# Fitting a minibinder to a PadR family transcriptional regulator

A surface that mixes hydrophobic and charged side chains poses a chemical problem: a partner must cover the former without burying the latter unpaired. The largely helical site on this PadR family transcriptional regulator, from an unclassified Halobaculum, is such a surface.

Target sequence: MDDDLTAFQRDVLYTVASLGDPYGLAIRDELSDYYGTEVNHGRLYPNLDELADRGYLVKTCHDERKNTYSLTDRGRALIVERHEWEADCILQRSERPAPEPTA

Starting minibinder, 78 residues: SEERRRREREVEAEEEEARENLRKVPDSEDGQRLLAKGEEATRIAEGIPDDAEADIALRVAISYFRLAIALLRQLAAR

In silico complex, binder last:
Amino acid sequence: MDDDLTAFQRDVLYTVASLGDPYGLAIRDELSDYYGTEVNHGRLYPNLDELADRGYLVKTCHDERKNTYSLTDRGRALIVERHEWEADCILQRSERPAPEPTA
Amino acid sequence: SEERRRREREVEAEEEEARENLRKVPDSEDGQRLLAKGEEATRIAEGIPDDAEADIALRVAISYFRLAIALLRQLAAR
């Protein structure tokens, strides 16, 4: 299902958002720092390809056979929707009573 | 409290930075939505009397503005 990304795949999308169209090695390094352990190339690159195949990233090939990864509109929407869900969980009944719906 | 006022000033600074970046990409639906959500969280925090509970909402507001900044900077660089 399109909405059923793994936690790792979501972390990749956030990492791309943070780094500004990074090379794959930069993504790997940032995730390794975040997790406190080295992220395996054999785990990362297939997931980058899957995210691109599903329309969350665009992979751009450069002259030295290095790829950069950019968020698509779909990738950005997923991050925004996830952030909103997390924020709603935290804010629970902190909100004032609902505004009146009619005048 | 002094910590709440400091956090409130931080929210204002992040909001202004997000608005500056949105002006560079004014048609960004994601940027507009994130800014609006940050403003909503700010209004929620203003209505909370307990400083610790308000701090949670203020930090949510900051997170929305920071996400907007990150995404808008990428779009503006394209």

All structures and effects on binding described here are computed, not measured. Every replacement is in the binder, and each variant is compared with the baseline, the best design so far.

## Asp30 to Phe, Leu75 to Ser

Asp30, in the binder's second helix, rests on target Val80; Leu75, in the third, touches target Arg76. The sequence containing both replacements is predicted to bind more tightly and becomes the baseline.

Phe30 spreads over target Arg76, Ala77 and Val80, while Ser75 makes no lasting contact. Binder Arg33 and Ile44 lose some packing. Broader coverage by the ring may outweigh these losses, though neither replacement is tested alone.

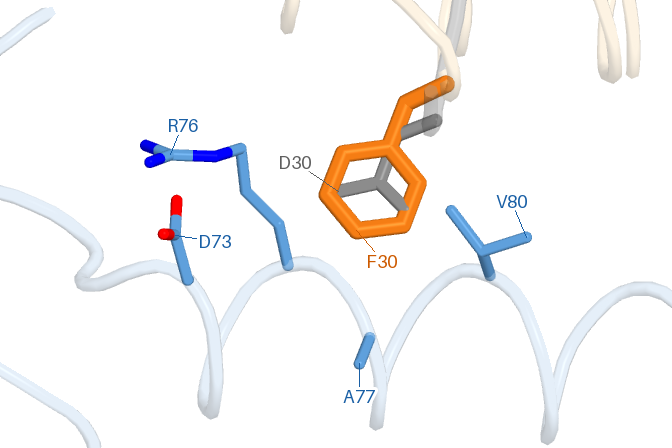
Asp30 (gray) to Phe (orange), with target Arg76, Ala77 and Val80 in blue. Only one of the repeated predictions is pictured each time, with dashes for its possible hydrogen bonds; some don't hold up in repeat predictions, and the text doesn't count them.

## Leu67 to Ile, Gln74 to Tyr

In the third helix, Leu67 lies against target Ile79 and His83, and Gln74 hydrogen-bonds to target Asp21. These replacements are predicted to be detrimental, so the baseline stands.

No reliable bound arrangement emerges. Altered branching may spoil the packing, or the bulky tyrosine may fail to reproduce the amide's bond.

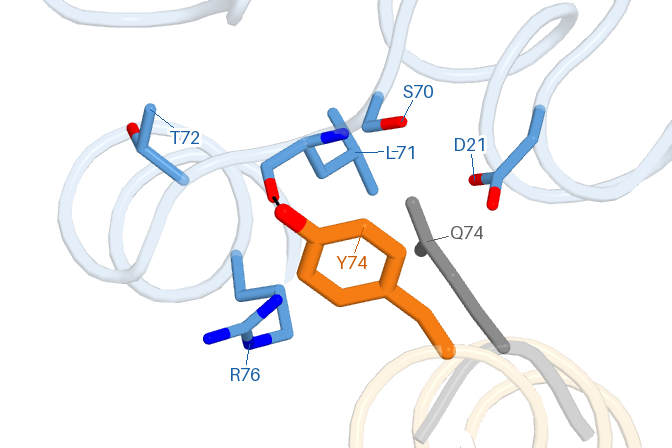
Gln74 to Tyr, near target Asp21 and Arg76.

## Lys37 to Tyr, Tyr64 to Gln

Lys37, in the second helix, touches target Glu84; Tyr64, in the third, covers target His83, Glu84 and Ala87. Given this pair, the binder is expected to bind worse, and neither replacement is kept.

Tyr37 still touches target Glu84, but Gln64 retains only His83. Removing a positive charge beside an acidic surface may contribute.

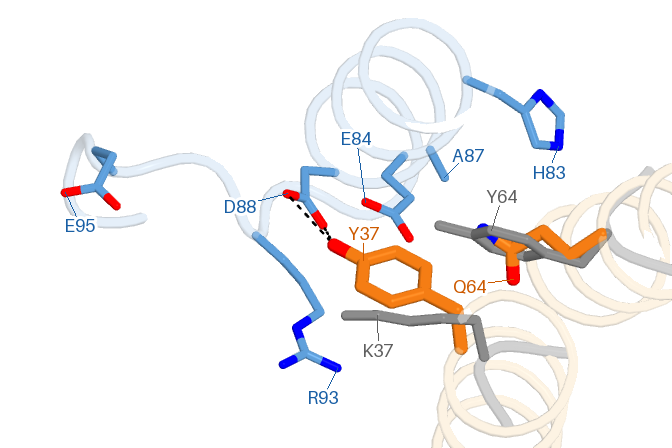
Lys37 to Tyr and Tyr64 to Gln, near target His83, Glu84 and Ala87.

## Phe30 to Met, Glu40 to Lys

Phe30 covers the patch around target Val80, and Glu40, further along the second helix, forms a salt bridge with target Arg93. According to the prediction, this variant binds worse than the baseline, which stays.

Its placement is uncertain. Lysine could turn attraction into repulsion, and flexible methionine may cover the patch differently.

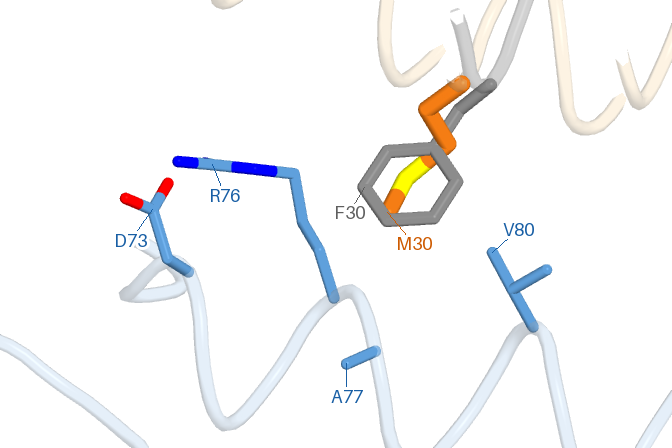
Phe30 to Met, near target Arg76, Ala77 and Val80.

## Glu40 to Ile, Gln74 to Met

Both original residues make polar contacts, Glu40 with target Arg93 and Gln74 with target Asp21. Under these replacements, the modelled interface becomes far weaker, and the variant is dropped.

The new contacts cannot be assigned, but neither nonpolar side chain would be expected to preserve its predecessor's interaction.

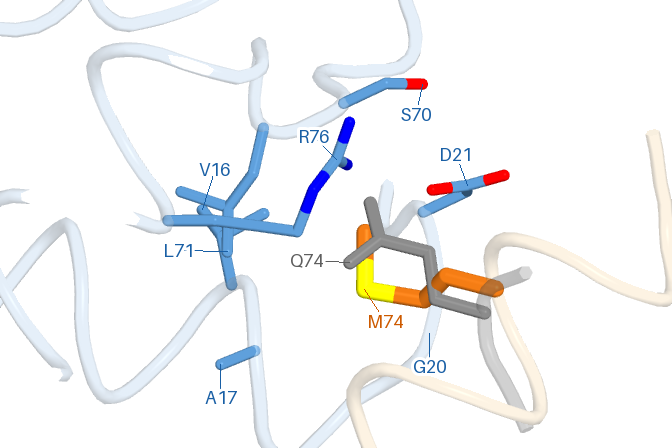
Gln74 to Met, near target Ala17, Gly20 and Asp21.

## Ser63 to Arg, Gln74 to Ser

From the third helix, Ser63 hydrogen-bonds to target His83 and Gln74 to target Asp21. Predicted binding moves downward, leaving the baseline in place.

No dependable complex results. Arginine may crowd the target histidine, or serine may be too short to reach the target loop.

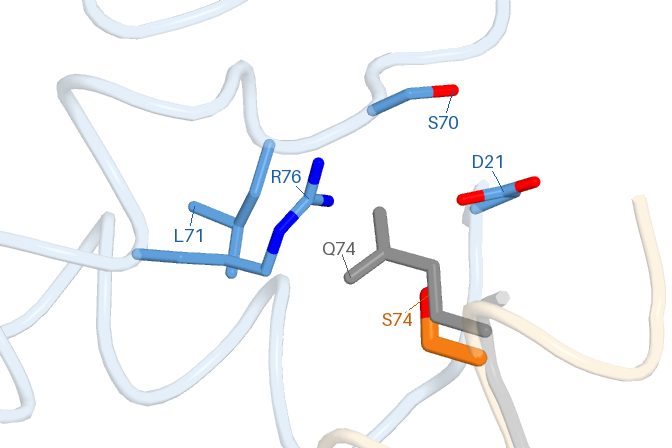
Gln74 to Ser, near target Asp21 and Arg76.

## Phe30 to Val, Leu71 to Pro

Phe30 and the third helix's Leu71 both lean on target Arg76. The sequence containing this pair is predicted to bind far more loosely and is set aside.

Its bound geometry is unresolved. Proline lacks the backbone hydrogen that helical bonding requires, so distortion is plausible; valine also offers less surface than phenylalanine.

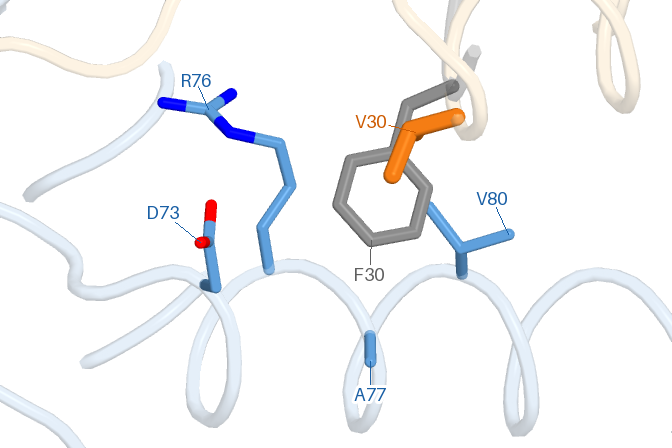
Phe30 to Val, near target Arg76, Ala77 and Val80.

## Tyr64 to Ser, Ser75 to Ala

Tyr64 lies across target His83, Glu84 and Ala87, whereas Ser75 has no regular partner. The pair is predicted to be highly beneficial and enters the baseline.

Ser64 touches and hydrogen-bonds to target His83, taking over the bond from binder Ser63. Binder Leu34 now reaches that histidine too, and binder Lys37 gains packing against target Ala87 and a salt bridge with Asp88. Removing the ring may let the second helix settle closer. Ala75 stays out of steady contact but could help by stabilizing its helix.

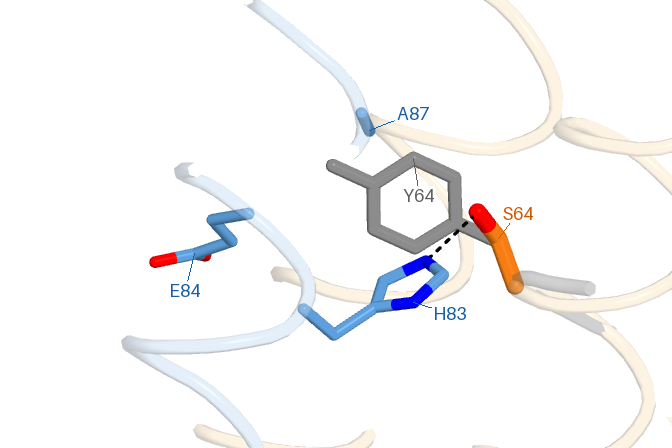
Tyr64 to Ser, near target His83, Glu84 and Ala87.

## Val60 to Thr, Ser64 to Lys

Val60, in the third helix, nestles among target Ala87, Ile90 and Leu91, while Ser64 bonds to target His83. With these replacements the binder is expected to bind far worse, and both are discarded.

The complex is too uncertain to inspect. Threonine may put a hydroxyl into a hydrophobic patch, and lysine may overfill the space around serine.

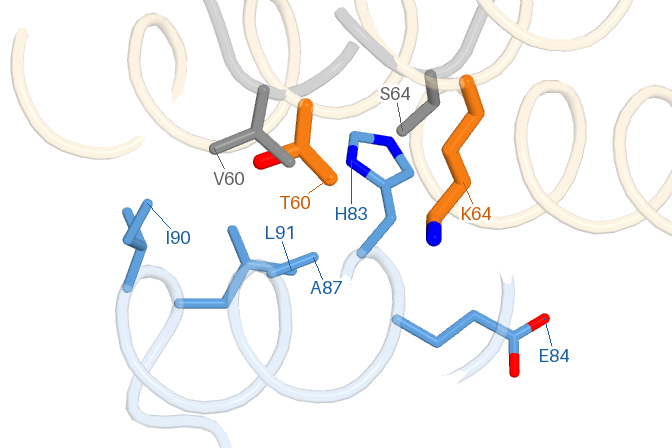
Val60 to Thr and Ser64 to Lys, near target His83, Ala87, Ile90 and Leu91.

## Pro49 to Arg, Ala70 to Ser

Pro49 occupies a binder loop without lasting target contact; Ala70, in the third helix, grazes target Ala17. In the prediction, this variant binds better than the baseline and succeeds it.

Arg49 also finds no steady partner, and Ser70 only brushes target Ala17 and Ser18. These contacts do not explain the gain.

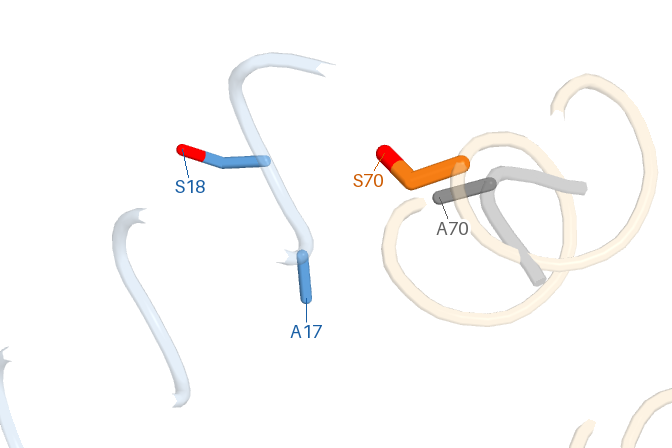
Ala70 to Ser, near target Ala17 and Ser18.

## Arg33 to Leu, Glu53 to His

Arg33, in the second helix, forms a salt bridge with target Glu84; Glu53, in the third, skims target Ser94. The computed interface becomes much weaker under this pair, and the baseline holds.

Leu33 scarcely reaches the target glutamate, and His53 has no stable contact. The lost salt bridge is the likelier cause, although it is not isolated.

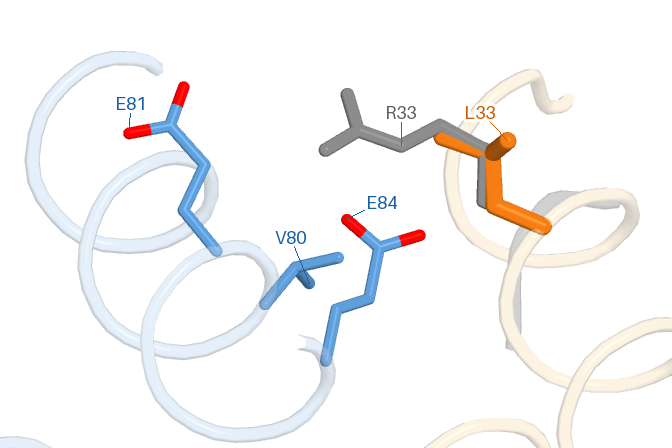
Arg33 to Leu, near target Val80, Glu81 and Glu84.

## Phe30 to Asp, Ala75 to Leu

These replacements restore the starting residues where Phe30 covers target Arg76, Ala77 and Val80 and Ala75 lacks a partner. Predicted binding moves in neither direction appreciably, so Phe30 and Ala75 stay.

Asp30 touches target Val80 and forms a salt bridge with Arg76, against which binder Leu75 also rests. Binder Arg33 and Leu67 gain packing, and Ser70 hydrogen-bonds to the backbone of target Ala17. In this setting, these interactions apparently compensate for the ring.

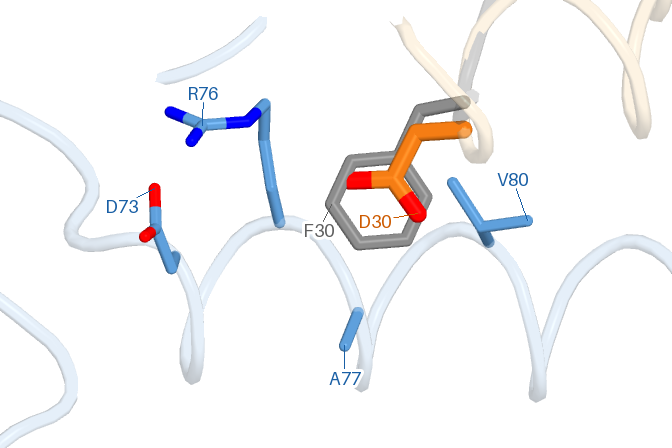
Phe30 to Asp, near target Arg76 and Val80.

## Ala41 to Tyr, Ile48 to Ser

Ala41, in the second helix, abuts target Leu91, and loop residue Ile48 grazes target Ser94. The resulting sequence is predicted to bind much more loosely and is not retained.

Tyr41 touches target Ala87 and Leu91 and hydrogen-bonds to Asp88 and the Ala87 backbone; binder Ser48 loses contact. The added bonds leave the decline unexplained. Tyrosine may strain the fit, or losing isoleucine may loosen the binder's fold.

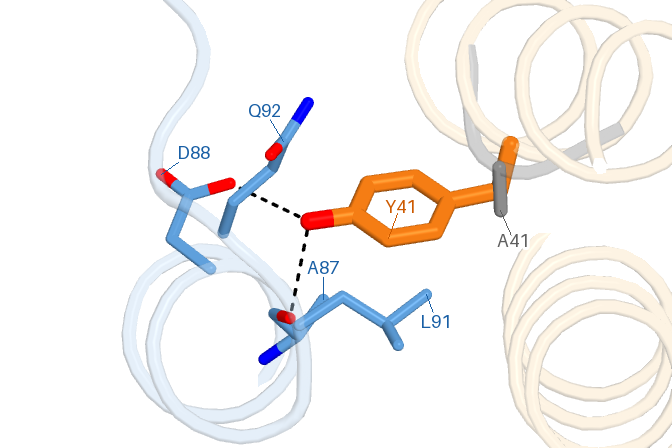
Ala41 to Tyr, near target Ala87, Asp88 and Leu91.

## Arg33 to Ile, Leu34 to Asp

Arg33 pairs with target Glu84, while neighboring Leu34 covers target Val80 and His83. Together the replacements are predicted to be strongly detrimental, and neither is adopted.

The binder cannot be placed reliably. Isoleucine cannot form the salt bridge, and aspartate would probably bury a charge against the target valine.

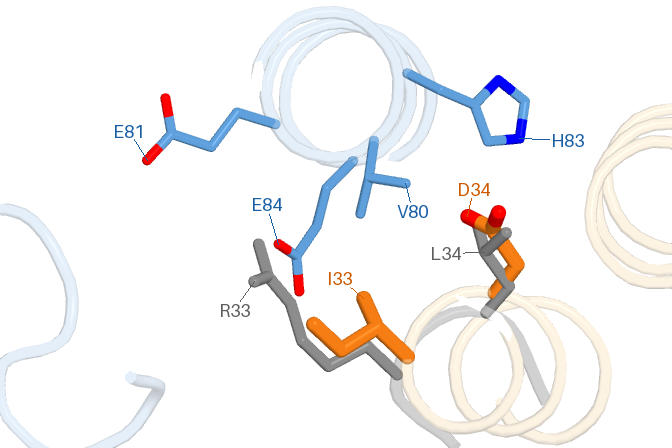
Arg33 to Ile and Leu34 to Asp, near target Val80, His83 and Glu84.

## Leu34 to Ile, Ser63 to Pro

Leu34 sits against target Val80 and His83; Ser63 now only brushes that histidine. Given these replacements, the binder is expected to bind worse, so the baseline continues.

Both new residues keep the same partners, offering no clear explanation. Proline may disturb the third helix, or isoleucine may fit less snugly.

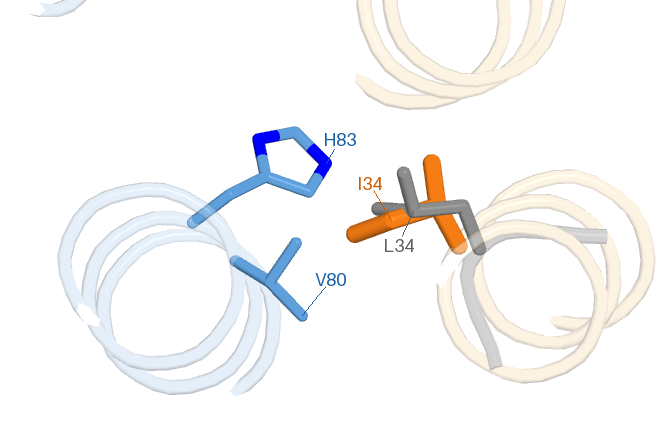
Leu34 to Ile, near target Val80 and His83.

## Ile44 to Val, Asp50 to Phe

Ile44, in the second helix, touches target Leu91 and Glu95; loop residue Asp50 has no consistent target partner. According to the prediction, this variant binds about as well as the baseline, which is retained.

Val44 keeps only target Leu91, and Phe50 remains unengaged. The contact with target Glu95 therefore seems dispensable.

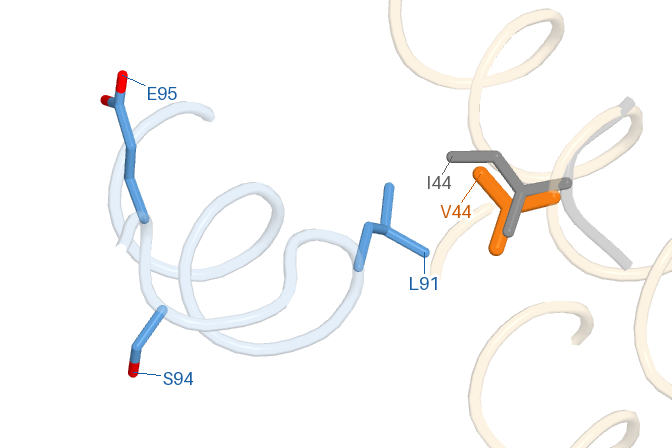
Ile44 to Val, near target Leu91 and Glu95.

## Leu34 to His, Ile44 to Met

Leu34 meets target Val80 and His83, and Ile44 meets target Leu91 and Glu95. Under this pair the modelled interface becomes far weaker, and the baseline is unchanged.

No trustworthy arrangement is found. A polar ring may suit the target valine poorly, although methionine could share responsibility.

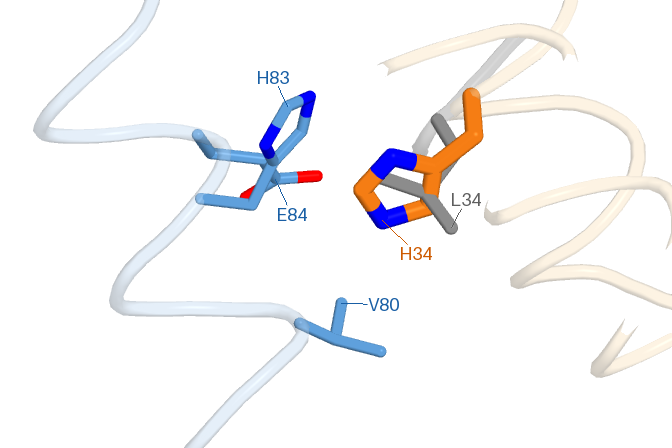
Leu34 to His, near target Val80, His83 and Glu84.

## The resulting design and what the target favors

The best design carries Asp30 to Phe, Pro49 to Arg, Tyr64 to Ser, Ala70 to Ser and Leu75 to Ala. Its interface is confidently modelled, and it is predicted to bind far better than the starting design.

Final sequence: SEERRRREREVEAEEEEARENLRKVPDSEFGQRLLAKGEEATRIAEGIRDDAEADIALRVAISSFRLAISLLRQAAAR

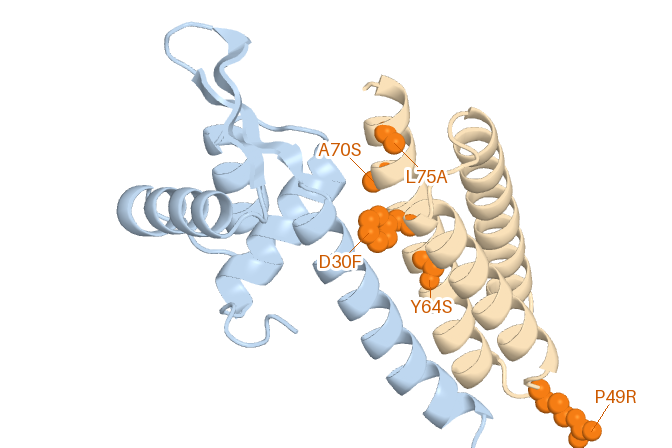
The final complex, with the target pale blue, the binder pale orange and side chains that differ from the start as orange spheres.

The predictions favor two binder helices that lay hydrophobic side chains along the target: Leu34 on Val80 and His83, Leu67 on His83, Leu71 on Arg76, and compact Ala41, Ile44 and Val60 around Leu91. Beside target Arg76, binder Phe30 with Ala75 and Asp30 with Leu75 serve about equally.

They also favor a small hydrogen-bonding residue at binder position 64, positive charges at 33 and 37 opposite target Glu84 and Asp88, and glutamine at 74, which in the final model bonds to the backbone of target Ala17.

Because replacements come in pairs, individual preferences remain inferences. Within that limit, the predictions disfavor prolines in the binder's third helix, polar residues at its positions 34 and 60, bulk at 41 and 64, and the loss of salt bridges.